The target is methionine–tRNA ligase: MVTIEDFSKIELRIGKIVEVEDLEGAKKPIYAMKVDLGELGIRSIAAGIKDVYSKEQLLGKRVVVVANLDPKRIANFVSEGMVLAAEDESGISLLGPDKELMPGSRVR

The starting nanobody, numbered sequentially rather than by an antibody scheme: QLQLVESGGGLVQAGGSMRLSCAASRNIIGYGMGWHRQAPGKQRELVAKIVGDRTYYADSVKGRFTISRDNTKNTVYLQMNSLKVEDTAVYYCAARDLFILLLYWGQGTQVTVSS

Every structure and binding outcome here comes from computational prediction, and none has been measured.

The first step is I100L, in the nanobody's CDR3 loop. Once it is made, the predicted interaction with the target stays about level with that of the parent sequence, meaning the best design so far. Leucine, like isoleucine, rests against target A46 and I74 and keeps a backbone-to-backbone hydrogen bond with target G48. Elsewhere, binder Q1 picks up target K28, while binder R96 leaves target I92 and binder D97 loses its salt bridge to target K72. A tie does not replace the parent sequence, so isoleucine stays.

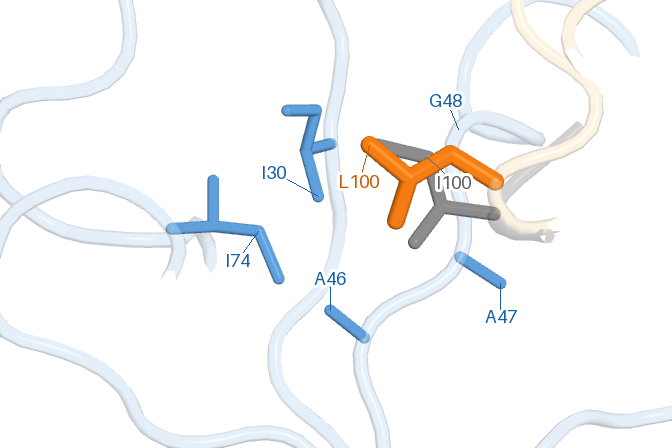
I100L beside target A46, G48 and I74, with the old side chain in gray, the new one in orange and target residues in blue. Dashes in these pictures mark polar contacts in a single prediction; the text counts only contacts that most of the models share.

For binding to the target, F99M is predicted to be roughly neutral. The CDR3 phenylalanine lies against target L69, K72, S79 and M82. The slimmer methionine keeps only K72 and M82, and framework L46 of the binder loses touch with target E89. The ring's extra contacts seem to be worth little, but without a gain the substitution is dropped.

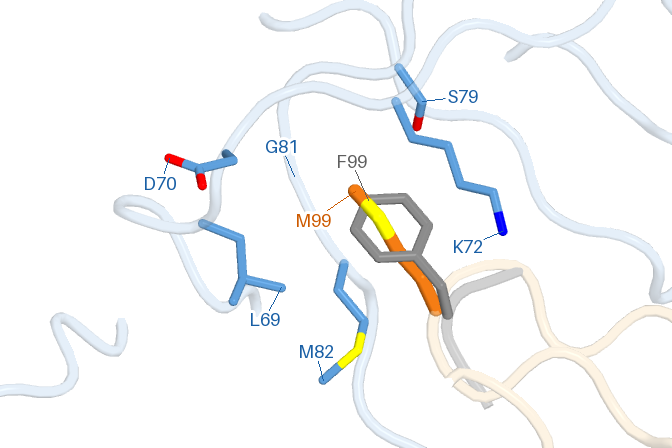
F99M among target L69, K72, S79 and M82.

With F99R instead, the prediction is that binding improves. Arginine still lies along target L69, K72 and M82, and it adds hydrogen bonds to the backbone of target D70 and S79. Its hydrocarbon stem can plausibly stand in for the ring while its guanidinium tip donates to backbone carbonyls. F99R joins the parent sequence.

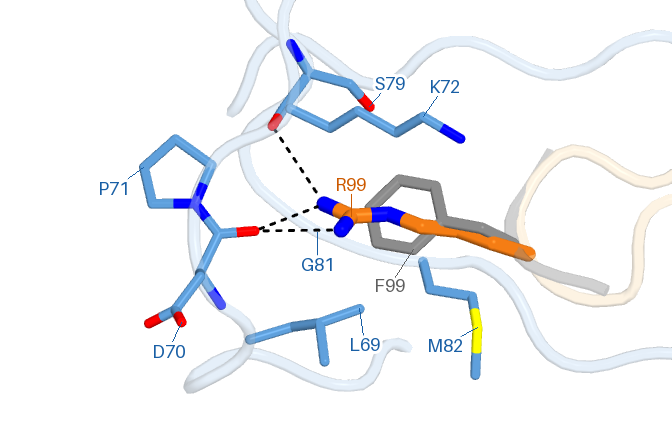
F99R with target L69, D70, K72, S79 and M82.

According to the prediction, the R99W variant binds far worse than the new parent sequence. Tryptophan still touches target L69, K72 and M82, but trades the hydrogen bonds to D70 and S79 for one to the backbone of target G81. A bulky, rigid ring is apparently a poor substitute for arginine's flexible reach, even when it finds a polar partner.

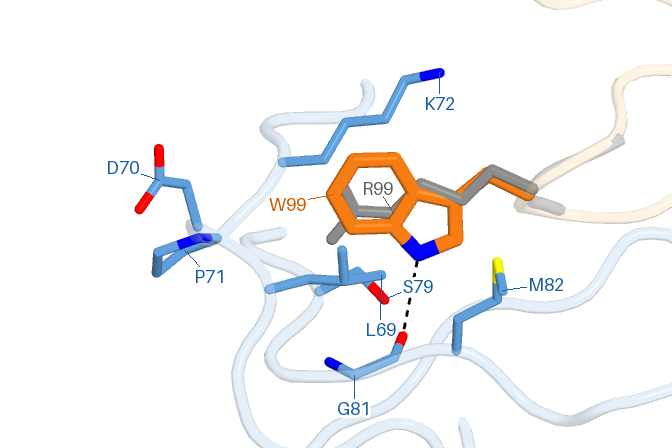
R99W near target L69, D70, K72, S79, G81 and M82.

Once L102E is made, farther along CDR3, the modelled interaction is weakened. Leucine covers a target loop patch formed by K28, P29, I30 and G48, whereas glutamate reaches only K28 and I30. An acid beside a lysine might look attractive, but no salt bridge appears, so the substitution probably gives up nonpolar contact for little in return.

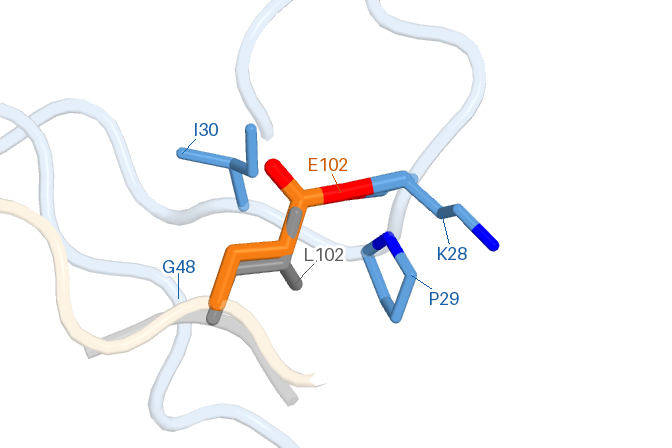
L102E against target K28, P29, I30 and G48.

I100L returns, now alongside R99, and its computed effect on binding is about neutral. The contacts with target A46 and I74 persist, as does the main-chain hydrogen bond to target G48. This surface seems indifferent to where the side chain branches, and the parent sequence keeps isoleucine.

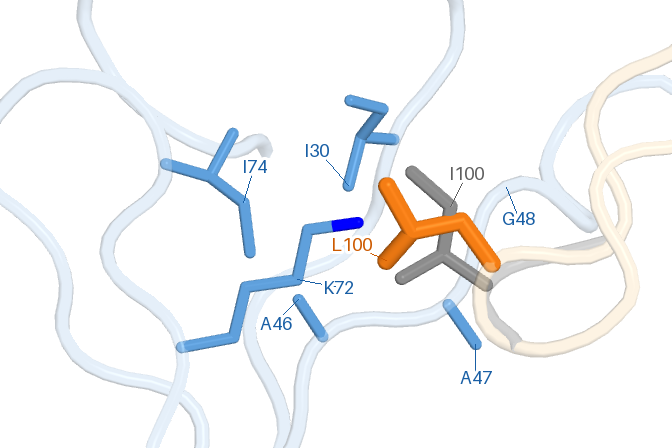
I100L with target A46, G48, K72 and I74.

If R99P were made, binding would be expected to suffer severely. Proline touches only target M82, giving up L69, K72 and the hydrogen bonds to D70 and S79. It has neither length nor a hydrogen-bond donor, and its ring may also restrict the shape of CDR3.

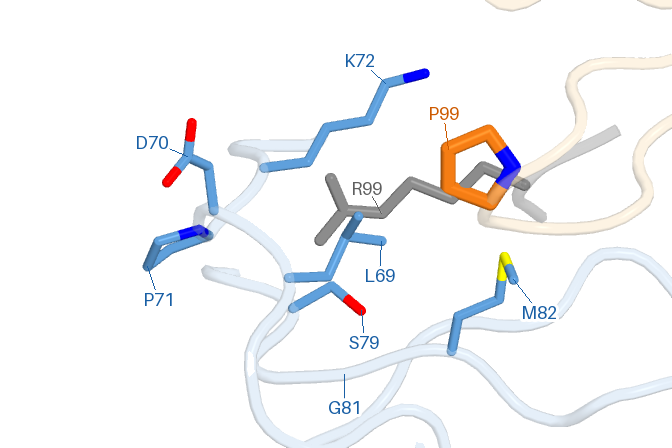
R99P amid target L69, D70, K72, S79 and M82.

The prediction has the L102A variant binding less well than the parent sequence. Where leucine spans target K28, P29, I30 and G48, alanine only grazes G48. No charge is introduced this time, which suggests that losing nonpolar bulk is enough to hurt.

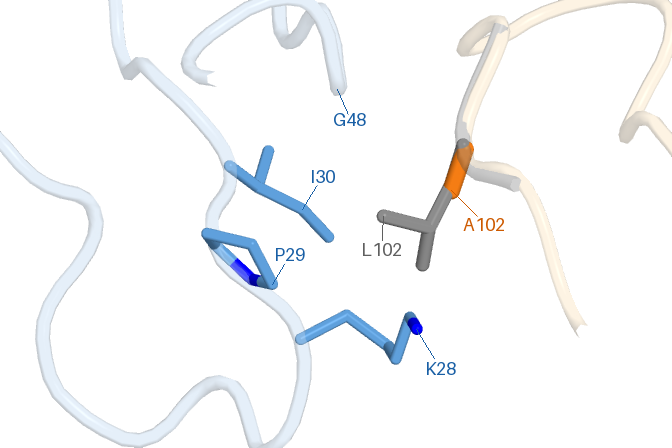
L102A facing target K28, P29, I30 and G48.

With R96Y in place near the start of CDR3, the predicted interaction is undermined. Arginine forms a salt bridge with target E87 and leans on target I92. Tyrosine makes no lasting contact with the target, and binder L101 loses its hold on I92 too. A neutral ring cannot pair charges with the glutamate, which likely explains part of the loss.

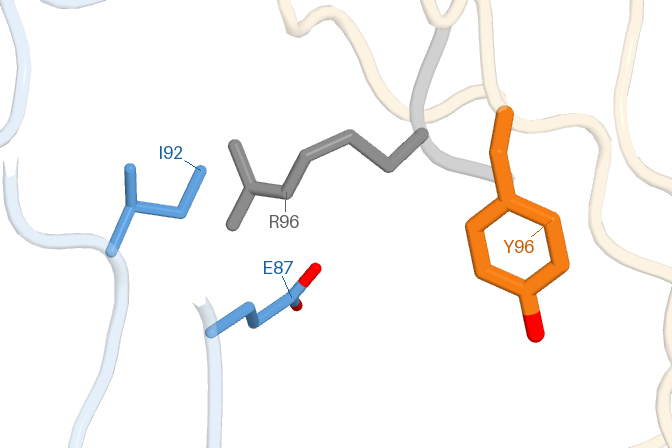
R96Y next to target E87 and I92.

Over in CDR2, Y56H is essentially neutral for predicted binding. Tyrosine sits against target E89, while the smaller histidine merely brushes it. That contact appears to contribute little in this parent sequence, and the substitution is not kept.

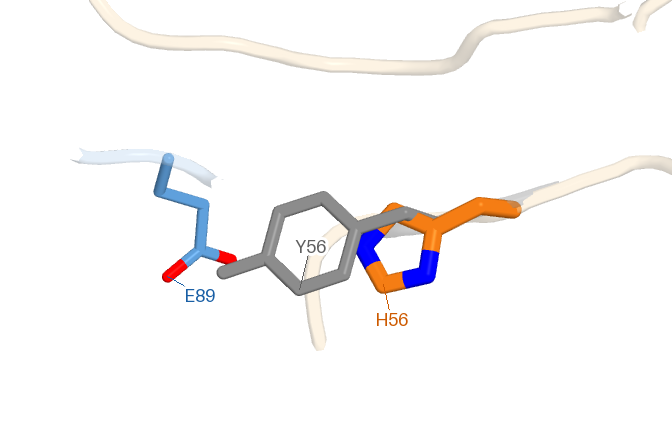
Y56H beside target E89.

Making L101H, back in CDR3, is expected to improve binding. Histidine keeps leucine's contacts with target I49, A85 and I92 and adds a hydrogen bond to the backbone of target V83. Judged by its side chains, this site looks purely hydrophobic, but its main chain offers a polar partner, and the imidazole ring seems to satisfy both. L101H is carried forward with F99R.

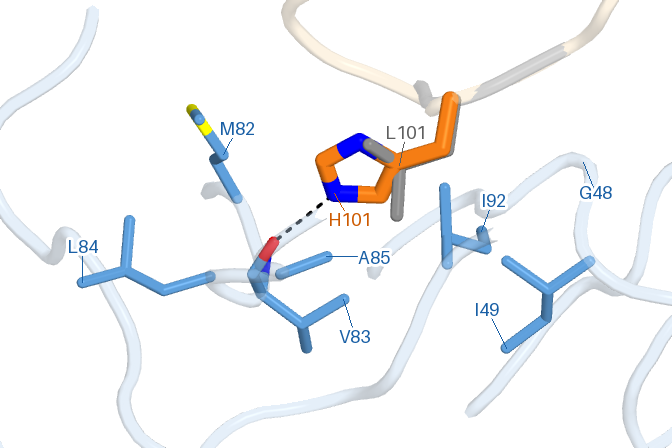
L101H among target I49, V83, A85 and I92.

On this updated parent sequence, the I100L variant is predicted to bind much as before. Leucine again preserves the contacts with target A46, I74 and G48. Binder D97 loses its salt bridge to target K72 at no evident cost, hinting that this pairing is dispensable. Isoleucine remains.

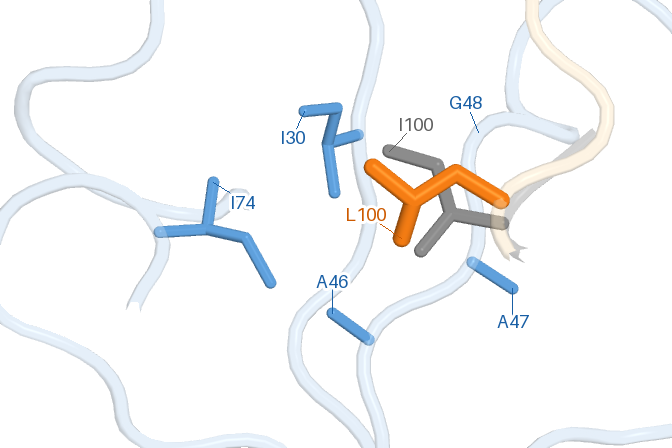
I100L alongside target I30, A46, G48 and I74.

Once R96N is made, the computed interaction weakens. Asparagine is short and uncharged, so it only skims target E87, with no salt bridge and no contact with target I92. The effect spreads along the loop: binder R99 loses target M82, and binder H101 loses target I49. Arginine at 96 may therefore help seat the rest of CDR3.

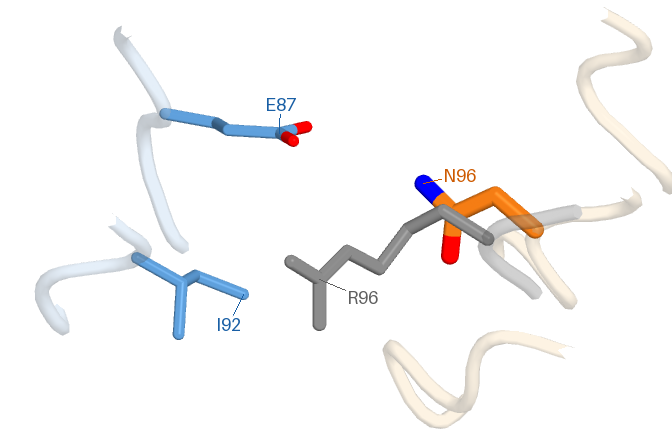
R96N near target E87 and I92.

For binding to the target, R99F is predicted to be detrimental. The restored phenylalanine touches target L69 and M82 but misses K72, and its ring cannot hydrogen-bond to the backbone of D70 or S79. This reversal indicates that arginine's advantage holds with histidine at 101.

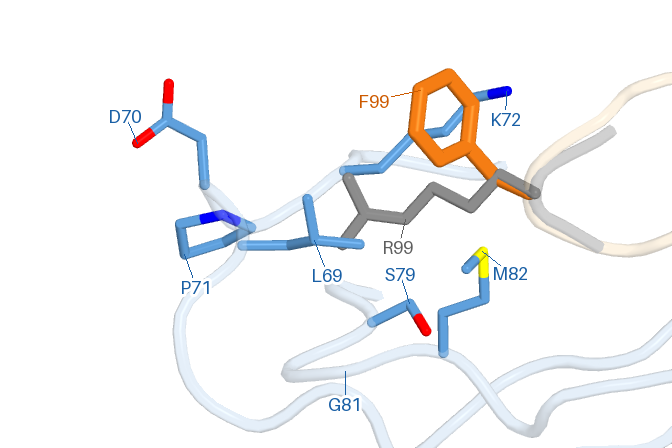
R99F with target L69, D70, K72, S79 and M82.

If R96F were made, binding would probably be compromised, the modelling suggests. Phenylalanine finds no stable partner on the target, so both the salt bridge to E87 and the contact with I92 disappear. As with tyrosine, aromatic bulk does not seem to replace a long, charged side chain.

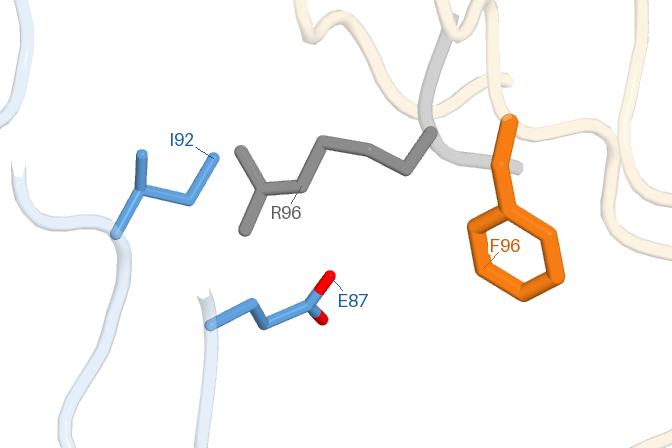
R96F beside target E87 and I92.

According to the prediction, the R99K variant binds worse than the parent sequence. Lysine keeps the positive charge and touches target L69 and M82, but loses K72 and the hydrogen bonds to D70 and S79. A new hydrogen bond from binder Y56 to target E89 does not make up the difference. The likely lesson is that arginine's broad, forked tip matters beyond its charge.

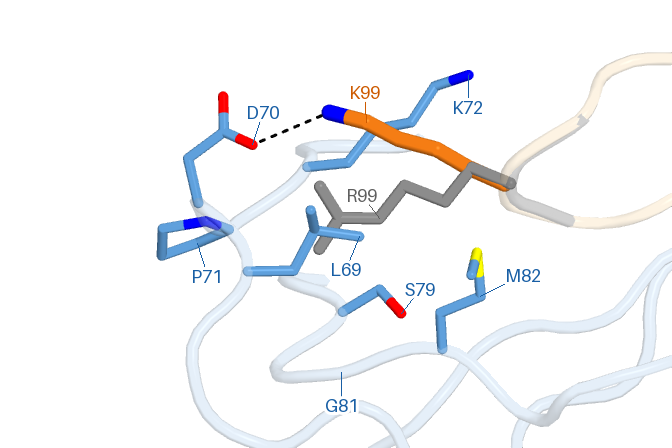
R99K among target L69, D70, K72, S79 and M82.

With I100N made, the modelled interaction is undermined. The main-chain hydrogen bond to target G48 survives, but the polar asparagine no longer rests on target A46 and I74. The bridge from binder D97 to target K72 also goes. Since I100L sheds that bridge without penalty, the missing hydrophobic contact is the likelier cause.

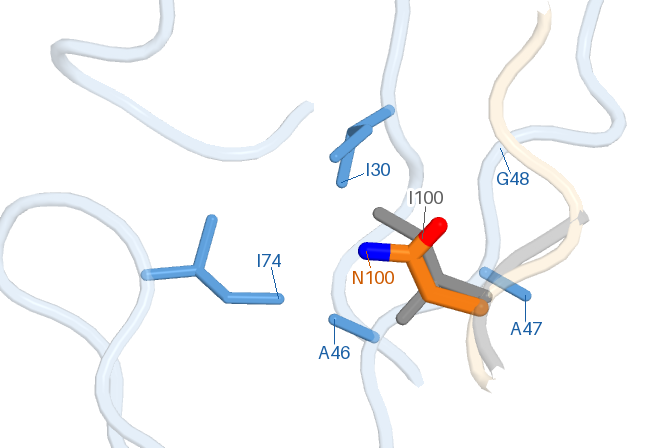
I100N facing target A46, G48 and I74.

L102N is detrimental to predicted binding. Asparagine holds on to target G48 but lets go of K28, P29 and I30, and binder Q1 also parts from target K28. Binder Y56 gains contact and a hydrogen bond with target E89, which is not enough to compensate. Acidic, small and neutral polar replacements all cover less of this patch than leucine does.

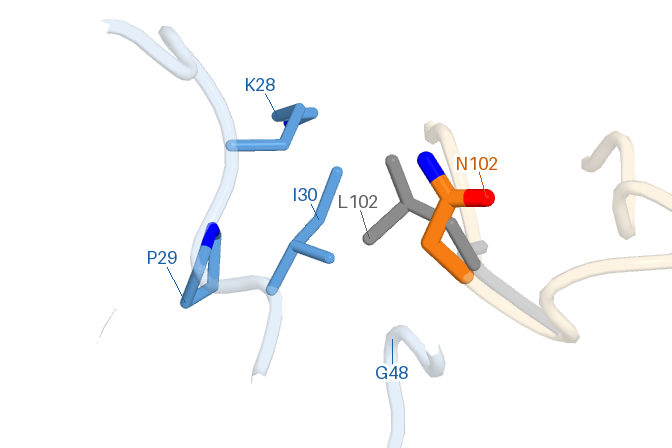
L102N against target K28, P29, I30 and G48.

If G32S were made in CDR1, binding would be expected to improve greatly. Glycine has no consistent contact with the target, whereas serine's hydroxyl hydrogen-bonds to target E87. CDR2 also becomes more involved: binder K49 hydrogen-bonds to the backbone of target D88, binder V51 meets target E87, and binder Y56 meets target D88.

In exchange, binder R96 and D97 lose their salt bridges to target E87 and K72 respectively, and binder Q1 leaves target K28. A small addition thus seems to reorganize how the nanobody meets this acidic stretch, and the gain may owe as much to that shift as to serine's own bond. G32S is kept.

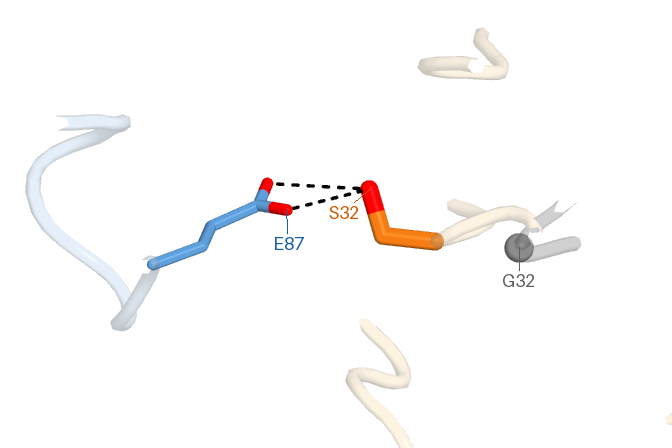
G32S next to target E87.

The best design overall is G32S+F99R+L101H, which has a confidently modelled interface and is predicted to bind far better than the starting nanobody.

Its sequence is: QLQLVESGGGLVQAGGSMRLSCAASRNIIGYSMGWHRQAPGKQRELVAKIVGDRTYYADSVKGRFTISRDNTKNTVYLQMNSLKVEDTAVYYCAARDLRIHLLYWGQGTQVTVSS

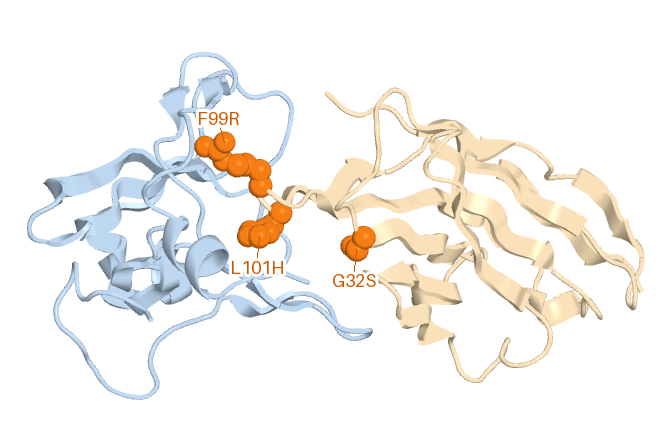
The whole final complex, with the target in pale blue, the binder in pale orange and the side chains of G32S+F99R+L101H as orange spheres.

The predictions favor a binder whose CDR3 combines nonpolar contact with hydrogen bonds to the target's backbone. Position 99 does best with arginine, which reaches target D70 and S79. Lysine and phenylalanine fall short there, and tryptophan and proline far short. Position 101 prefers histidine to leucine, probably because it fills the same site while bonding to target V83. Positions 100 and 102 call for aliphatic side chains: isoleucine or leucine against target A46 and I74, and leucine against target K28, P29 and I30. Avoid asparagine at either, and alanine or glutamate at 102.

At the target's acidic stretch from E87 to E89, the predictions favor serine over glycine at binder position 32, supported by K49, V51 and Y56 in CDR2. In the final model, binder K49 forms the salt bridge with target E87, while binder R96 pairs with target D51 and still touches target I92. Arginine is preferred at 96 over aromatic residues or asparagine, although those comparisons all precede its change of partner.